Mutating a nanobody against a Crenobacter DUF934 protein

The target, a DUF934 domain-containing protein from Crenobacter (possibly a single domain of it): MHNLVKEGVPAEDAWQLVREGEGELPAGDLILPLARFVSGERAPHGRTAAWFAPDDDPLAAAADVLALPLLAVDFPAFTDGRGYSVGRLLRERRAFAGELRAIGDVQRDQLHFLHQVGFDSFAIRADLNAADAAGALADFSAGCQTSWRRRQGRGLHV

The starting binder, a nanobody of 121 residues: QVQLVETGGGSVQAGDSLTLSCAASERISNLDVMGWYRQVPGKEREPVAALNGGSGTPNYADSVEGRFTISRDNAKNTMYLRMSSLKPEDTAVYYCAALRIDSSHGAHIYWGQGTQVTVSS

Folding the sequences together gives this model.
């Protein structure tokens, strides 16, 4: 999906999301289902990242998962709050330092709360406007920044 | 179910101060995020300020940083937004909002009814 908000602004998305399904992996930087990454699959020509379904367990994630440059968390519906818990555990209990992305049914009114929990990029639902959604974060410098200093000093929020 | 009730809105002149209160029906220390949004008619609601429920760390929109202060009183189950150096551009309906995360039942965002703030030049 290309409706990305990152650093409080609309951004170009280098990553391609691979949903559960059949077929060969495409070229490029890929966000794989966690199970496919754990089974040993990797992007054939690019970087590999992984996404957690709401029922995937962040506390069981191995070191190679936590070393990835990006982890995403799926929100199948905006009312499904399990992803908030997954994201919070990745940040607070597993000390994940990379890019933490919300994907799926991600809408404007959630962004501020997702950001406060530890998410720092947001793939906005395809039928919504990322520029409008970014307005929820664009002039929120302390919160939008979740500041690189606060993330560098992560113990302050754990 | 968390209930949030805003009070303290009103009409003031530019440069004045006003403090909004948000009373919660449960302990505010159990809420994962509490904050204030505002909405100008015809525009989307926008966040103004927030407190992380655990750390108490405040965050502010750029347009209000240095002028507004969010705080809480756990004993009174109340969050506050102290607004100083008010400008006509701060005119809006202000909403209290909270996020509660429950890994078994998901997350819930609760909203108050809103309180009007009007700032005259």
């Amino acid at each position: 999906m290309h409706n990305l908000v990152k650093e409080g602004v609309p951004a170009e998305d280098a990553w391609q999301l691979v949903r559960e399904g059949e077929g060969e992996l495409p070229a490029g930087d890929l966000i794989l289902p966690l199970a496919r990454f754990v089974s040993g699959e990797r992007a054939p020509h690019g970087r590999t990242a992984a996404w957690f379904a709401p029922d995937d367990d962040p506390l069981a994630a191995a070191a190679d998962v936590l070393a990835l440059p990006l982890l995403a968390v799926d929100f199948p519906a905006f009312t499904d709050g399990r992803g908030y818990s997954v994201g919070r555990l990745l940040r607070e209990r597993r000390a994940f330092a990379g890019e933490l992305r919300a994907i799926g049914d991600v809408q404007r009114d959630q962004l501020h709360f997702l950001h406060q929990v530890g998410f720092d990029s947001f793939a906005i639902r395809a039928d919504l406007n990322a520029a409008d959604a970014a307005g929820a974060l664009a002039d929120f410098s302390a919160g939008c920044q979740t500041s690189w200093r606060r993330r560098q000093g992560r113990g302050l929020h754990v | 179910q968390v209930q949030l009730v805003e009070t303290g809105g009103g009409s003031v002149q530019a440069g004045d101060s006003l403090t909004l209160s948000c009373a919660a029906s449960e302990r505010i220390s159990n809420l994962d995020v509490m904050g204030w949004y505002r909405q100008v008619p015809g525009k989307e609601r926008e966040p103004v300020a927030a407190l992380n429920g655990g750390s108490g760390t405040p965050n502010y929109a750029d347009s209000v940083e240095g002028r507004f202060t969010i705080s809480r009183d756990n004993a009174k189950n109340t969050m506050y937004l102290r607004m100083s150096s008010l400008k006509p551009e701060d005119t809006a309906v202000y909403y209290c909002a909270a996020l509660r995360i429950d890994s078994s039942h998901g997350a819930h965002i609760y909203w108050g009814q809103g309180t009007q703030v009007t700032v005259s030049s």

The site is made of helices and neighbouring loops. At the start, the binder's CDR3 lies against target Tyr84 and Phe113, CDR1 forms a salt bridge with target Arg88, and CDR2 reaches target His112, Gln116 and Arg150. The framework also takes part, meeting target Arg108, Asp109, Asp139 and Phe140.

All structures and binding effects here are computed predictions, not experimental results. Residues are numbered sequentially along each chain, not by an antibody scheme. Every mutation is in the binder, and each step is compared with the best design so far, called the reference.

1. Will G106D let the binder engage the target more strongly? Gly106, in CDR3, only grazes target Gly81 and Arg82. Yes, stronger binding is predicted, and G106D enters the reference. Asp106 makes the same faint contacts, but the binder's neighbouring His105 now rests against target Ser85 and hydrogen-bonds to it. The benefit may be indirect, with the loss of a flexible glycine helping to position the loop.

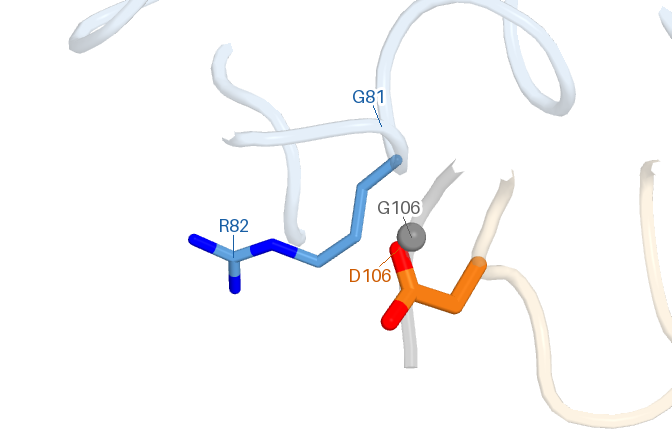
G106D beside target Gly81 and Arg82, with the old side chain in gray, the new one in orange and target residues in blue. The close-ups each come from a single predicted structure, whose polar contacts are dashed; the text counts only contacts that most of the models share.

2. Is the binder worse than the reference after D32E/A50S/N59T/L99I? Asp32 in CDR1 pairs with target Arg88. In CDR2, Ala50 touches target His112, while Asn59 hydrogen-bonds to target Gln116 and contacts Phe140 and Cys144. Leu99 in CDR3 lies against target Tyr84 and Phe113. Yes, it is predicted to bind far worse. No reliable bound structure emerges, so although each change looks conservative, the loss cannot be traced to any one of them.

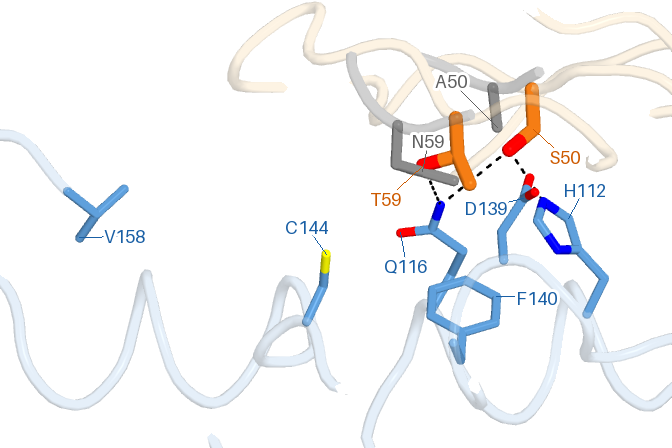
N59T and A50S, with target residues including His112, Gln116 and Phe140.

3. Can the D32W/V33A/A98F/I109F variant out-bind the reference? In CDR1, Asp32 forms the salt bridge to target Arg88, and Val33 touches target Phe113 and Gln116. In CDR3, Ile109 rests on target Phe113, which Ala98 only brushes. No, it falls short in the prediction, and its placement on the target is uncertain. Tryptophan cannot keep the salt bridge, and the other changes may spoil the fit around target Phe113, but these effects are not separated.

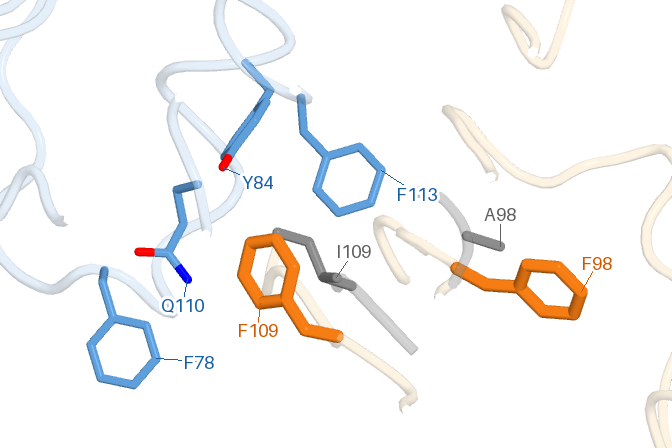
I109F and A98F near target Phe78, Tyr84, Gln110 and Phe113.

4. Is there any binding benefit from I109P? Ile109 gives CDR3 a hydrophobic contact with target Phe113. None: the mutation is predicted to be a severe liability. No dependable complex is available to show why. Proline restricts the backbone and lacks an amide hydrogen, so it may distort the end of the loop as well as giving up isoleucine's reach.

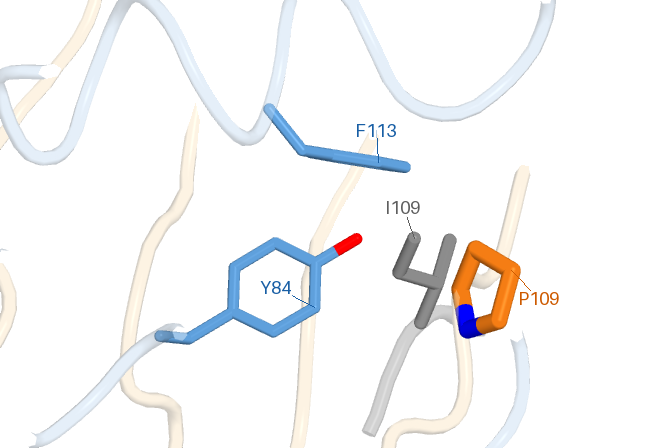
I109P next to target Tyr84 and Phe113.

5. What is the likely effect of I109Y? Here the isoleucine lying on target Phe113 gives way to an aromatic ring with a hydroxyl tip. A gain in binding is predicted, and the reference becomes G106D/I109Y. Tyr109 nestles among target Phe78, Tyr84, Gln110 and Phe113, hydrogen-bonding to Tyr84 and to the backbone of Phe78. The binder shifts, forming backbone hydrogen bonds from His105 to target Gly81 and from Ala107 to target Thr79, while some packing is lost, including that of framework Tyr37 and Ala61. Tyrosine probably suits this spot because it fills an aromatic pocket and also satisfies polar groups within it.

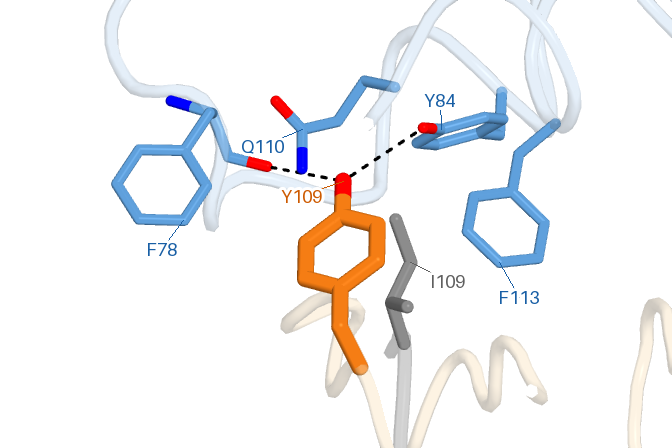
I109Y among target Phe78, Tyr84, Gln110 and Phe113.

6. Will L99F give the binder a stronger hold on the target? Leu99, in CDR3, sits against the rings of target Tyr84 and Phe113. No, the computed hold is much weaker. The variant cannot be placed with confidence, so its contacts are unknown. One plausible reading is that the space fits leucine closely and cannot take a larger, rigid ring, even with aromatic neighbours.

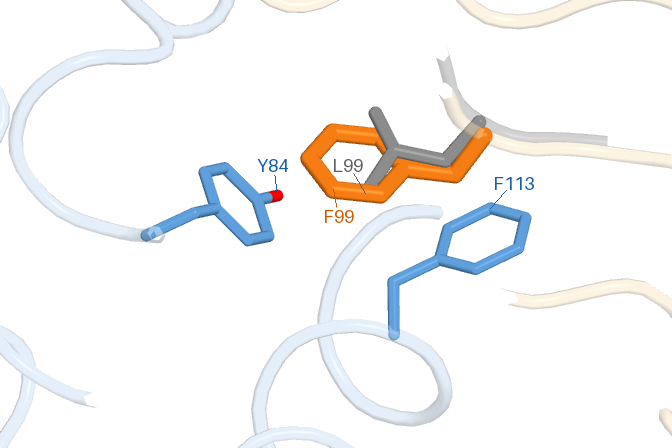
L99F beside target Tyr84 and Phe113.

7. Does Y109T make a worse binder than the reference? Tyr109 fills the pocket formed by target Phe78, Tyr84, Gln110 and Phe113, and makes hydrogen bonds there. Yes, predicted binding is far worse, with no trustworthy bound arrangement. Threonine also carries a hydroxyl, but it is probably too short to reach the same partners and offers little surface for packing.

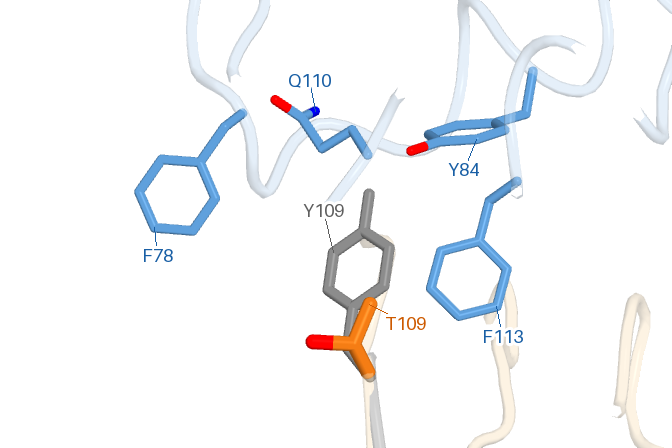
Y109T with target Phe78, Tyr84, Gln110 and Phe113.

8. Can the N59K variant out-bind the reference? Asn59, in CDR2, now hydrogen-bonds to target Gln116 and Arg151 and touches Cys144. No, it is predicted to fall short. The binder shifts, and Lys59 lies against target Trp148 without those hydrogen bonds. A long, positively charged side chain may be a poor substitute for a compact neutral one so close to a target arginine.

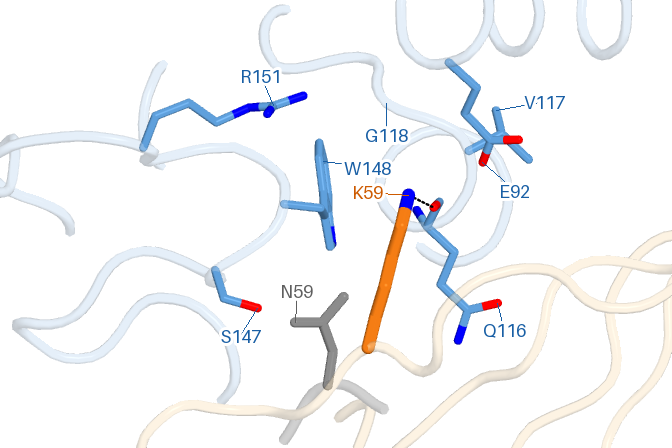
N59K with target residues including Gln116, Trp148 and Arg151.

9. Does binding benefit from L51M/H105Y/A107S/Y109F? Leu51 in CDR2 hardly reaches target Gln116. In CDR3, His105 makes backbone hydrogen bonds with target Gly81 and Arg82, Ala107 does so with target Thr79, and Tyr109 bonds to target Phe78 and Tyr84. No, the set is a large predicted liability and yields no convincing complex. Phenylalanine lacks the hydroxyl that tyrosine uses in the pocket, which may contribute, but the other mutations could share the blame.

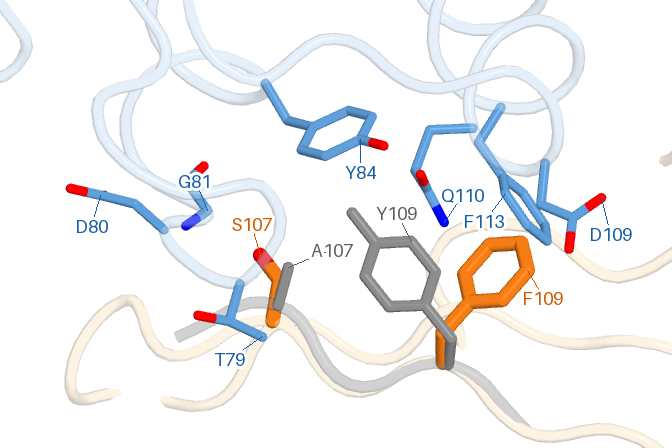
A107S and Y109F, overlaid on the earlier design's pose, with target residues including Thr79, Tyr84 and Phe113.

10. What is N59I likely to do? It replaces the CDR2 amide that hydrogen-bonds to target Gln116 and Arg151. A loss in binding is expected. Ile59 touches target Gln116 and Ser147, but its side chain cannot form hydrogen bonds. Hydrophobic contact seems a poor trade on this polar part of the target.

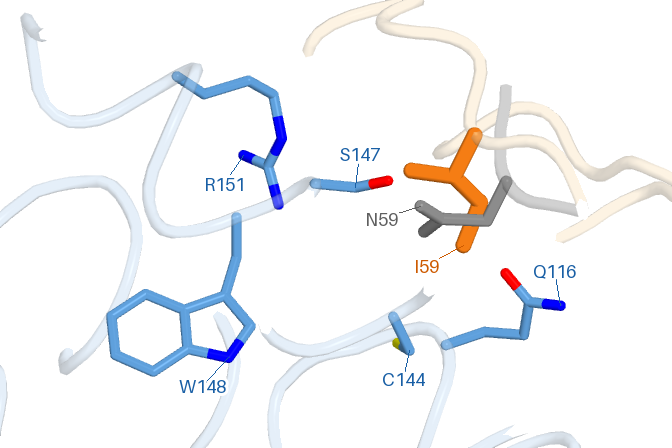
N59I with target residues including Gln116, Ser147 and Arg151.

11. Will Y109Q let the binder engage more strongly? Tyr109 presses its ring into the pocket beside target Phe113 and hydrogen-bonds to target Phe78 and Tyr84. No, the modelled binding is far weaker, and the binder's position is unresolved. Glutamine can make hydrogen bonds, but it is flexible and has no broad hydrophobic face. Together with Y109T, this suggests that polarity alone does not satisfy the pocket.

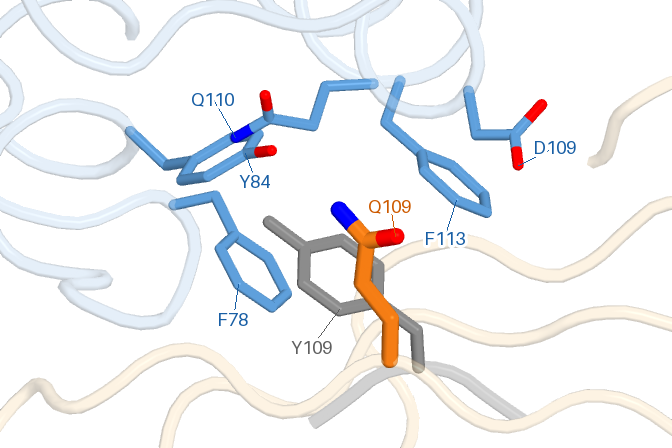
Y109Q near target Phe78, Tyr84, Asp109, Gln110 and Phe113.

12. Is the binder worse after D32E/T57F/D106Q/Y109I? Asp32 pairs with target Arg88, and Tyr109 occupies the aromatic pocket. Thr57 in CDR2 only skims target Gln116, as Asp106 in CDR3 does target Thr79 and Gly81. No, it is predicted to bind better, and all four mutations pass into the reference. Glu32 keeps the salt bridge. Phe57 lies against target Thr146, Ser147 and Arg150, and its backbone hydrogen-bonds to target Gln116. Gln106 hydrogen-bonds to target Thr79, while Ile109 retains only the contact with target Phe113. Since tyrosine beats isoleucine in step 5, the other changes probably outweigh a cost at position 109, though none can be credited alone.

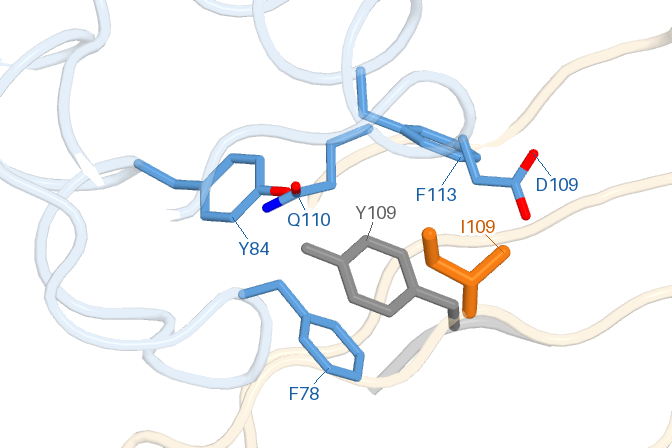
Y109I beside target Phe78, Tyr84, Asp109, Gln110 and Phe113.

13. Can A50M/A98V/L99E/I101V out-bind the new reference? Ala50 in CDR2 touches target Gln116. In CDR3, Ala98 grazes target Phe113, Leu99 rests on target Tyr84 and Phe113, and Ile101 meets target Gly81 and Tyr84. No, its predicted binding falls far short, and no reliable structure results. Putting a charged glutamate where leucine meets aromatic rings is a plausible cause, but this step does not isolate it.

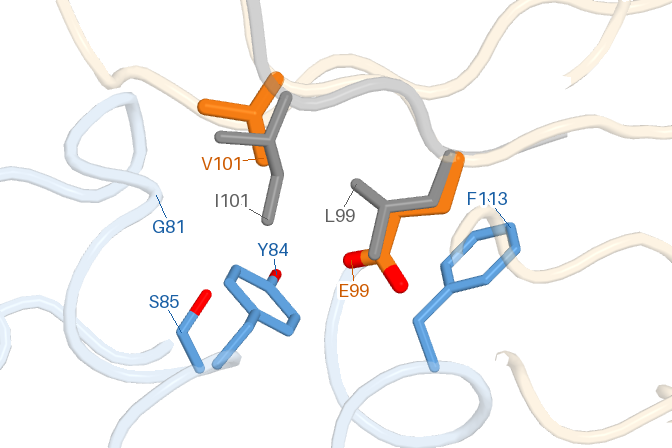
L99E and I101V, overlaid on the earlier design's pose, with target Gly81, Tyr84, Ser85 and Phe113.

14. Is there any binding benefit from F57Y? Phe57, in CDR2, covers target Thr146, Ser147 and Arg150 and bonds through its backbone to target Gln116. Neither benefit nor harm is predicted, so the reference keeps Phe57. Tyr57 preserves the backbone bond and leans on target Arg151 instead. Its hydroxyl gains no hydrogen bond to the target, which may be why the two rings serve about equally well.

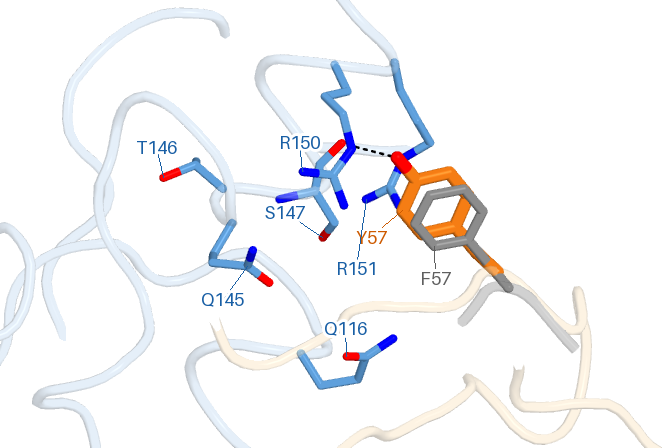
F57Y with target residues including Gln116, Ser147, Arg150 and Arg151.

15. What is the likely effect of N59V? In the present reference, Asn59 hydrogen-bonds to the backbone of target Gln145. The prediction is a large loss in binding. Val59 makes only glancing contact with target His112, Gln116 and Arg150. Binder Ala50 and Asn52 also lose their hold on target Gln116, although framework Arg45 gains a backbone hydrogen bond to target Arg108. A branched, nonpolar residue here appears to unsettle other parts of CDR2.

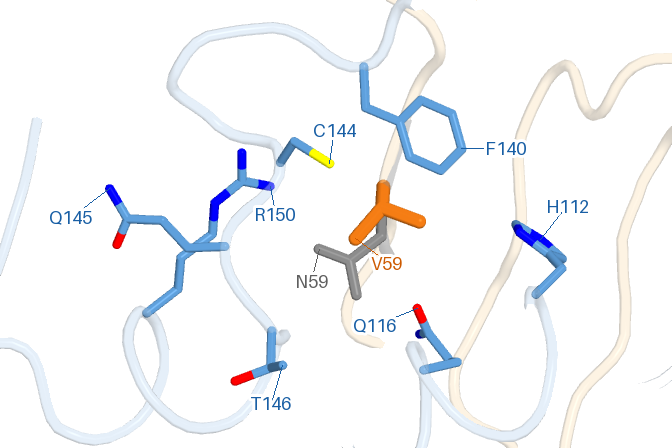
N59V with target residues including His112, Gln116, Gln145 and Arg150.

16. Will L99I on its own strengthen engagement with the target? Leu99 contacts target Tyr84 and Phe113, and isoleucine has the same atoms but branches closer to the backbone. No, binding is predicted to be much weaker. Ile99 touches the same rings, so the local contacts do not explain the drop. Elsewhere, binder Phe57 loses its bond to target Gln116 and binder Ala61 leaves target Phe140, while gains include a salt bridge from binder Glu65 to target Arg150. The different branching may alter how the wider interface fits.

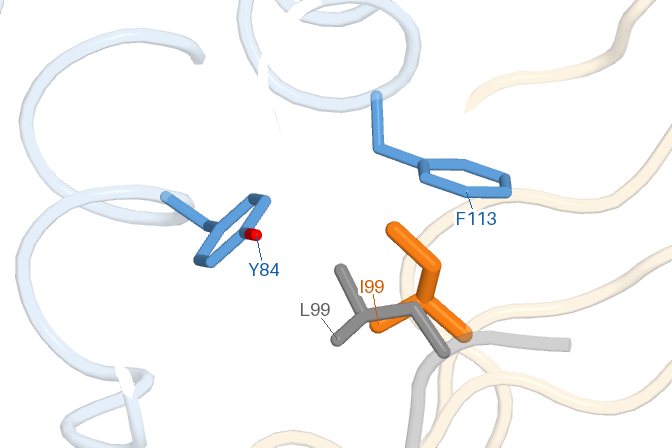
L99I next to target Tyr84 and Phe113.

17. Is the binder worse than the reference after I109Y? Ile109, back in place since step 12, touches only target Phe113. No, it is predicted to bind better, and Tyr109 joins the reference. The ring again contacts target Phe78, Tyr84, Gln110 and Phe113, with hydrogen bonds to Tyr84 and the Phe78 backbone. In the framework, Arg45 gains a backbone bond to target Arg108, and Asp62 meets target Phe140 while coming close to the like charge of target Asp139. The same gain in two backgrounds suggests that the pocket itself favors tyrosine.

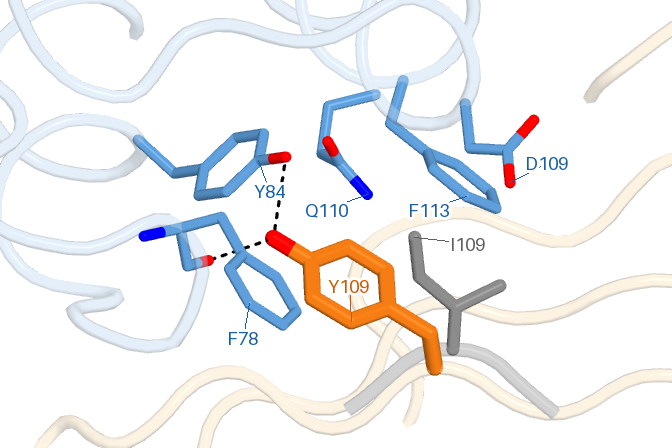
I109Y among target Phe78, Tyr84, Asp109, Gln110 and Phe113.

18. Can the N59S variant out-bind the reference? Asn59 now touches target Ser147 and hydrogen-bonds to target Arg150. No, the prediction is a tie, and Asn59 stays. Ser59 hydrogen-bonds to target Gln116 instead. Like asparagine, serine is small, neutral and polar, which probably lets it exchange one partner for another at little cost.

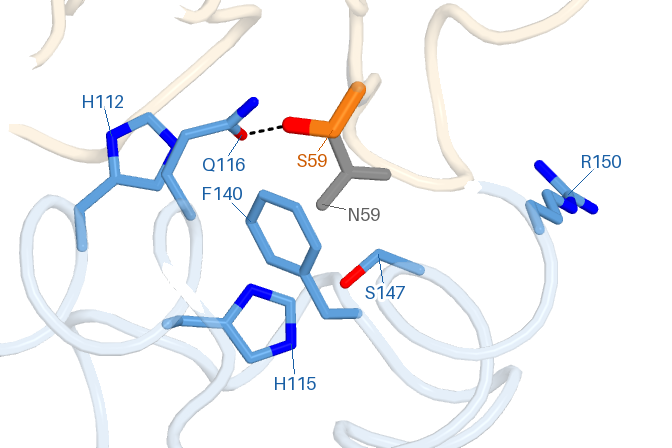
N59S with target residues including Gln116, Ser147 and Arg150.

The best design is the reference from step 17. It differs from the start by D32E/T57F/G106Q/I109Y, is predicted to bind far better, and has a confidently modelled interface.

Its sequence: QVQLVETGGGSVQAGDSLTLSCAASERISNLEVMGWYRQVPGKEREPVAALNGGSGFPNYADSVEGRFTISRDNAKNTMYLRMSSLKPEDTAVYYCAALRIDSSHQAHYYWGQGTQVTVSS

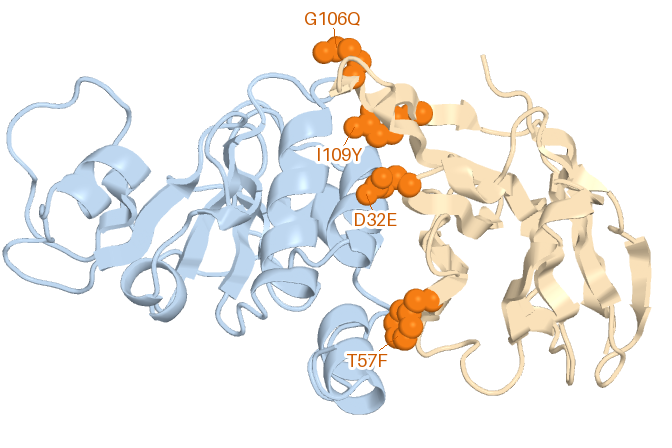
The whole final complex, with the target in pale blue, the binder in pale orange and the side chains that differ from the start as orange spheres.

The predictions favor a binder whose CDR3 fits closely around target Tyr84 and Phe113. Binder position 109 does best with tyrosine, whose ring packs into the pocket while its hydroxyl finds polar partners. Isoleucine is workable there, but proline, threonine and glutamine are strongly disfavored. Binder position 99 favors leucine, and even phenylalanine or isoleucine brings a large predicted loss, so shape seems to matter as well as hydrophobicity.

In CDR2, the predictions favor a small, neutral hydrogen-bonding residue at position 59. Asparagine and serine both serve, whereas lysine, isoleucine and especially valine are best avoided. Threonine appears there only within a losing combination. Position 57 takes phenylalanine or tyrosine about equally, against the target stretch around Arg150 and Arg151.

The favored design also has an acidic residue at binder position 32 facing target Arg88, and glutamine at position 106 near target Thr79. Glu32, Phe57 and Gln106 enter the binder together, so their separate worth is unknown. Backbone hydrogen bonds from binder His105 and Ala107 to target Gly81 and Thr79 round out the modelled interface, along with framework contacts to target Arg108, His112, Asp139 and Phe140. These are sensible to preserve, although no step tests them alone.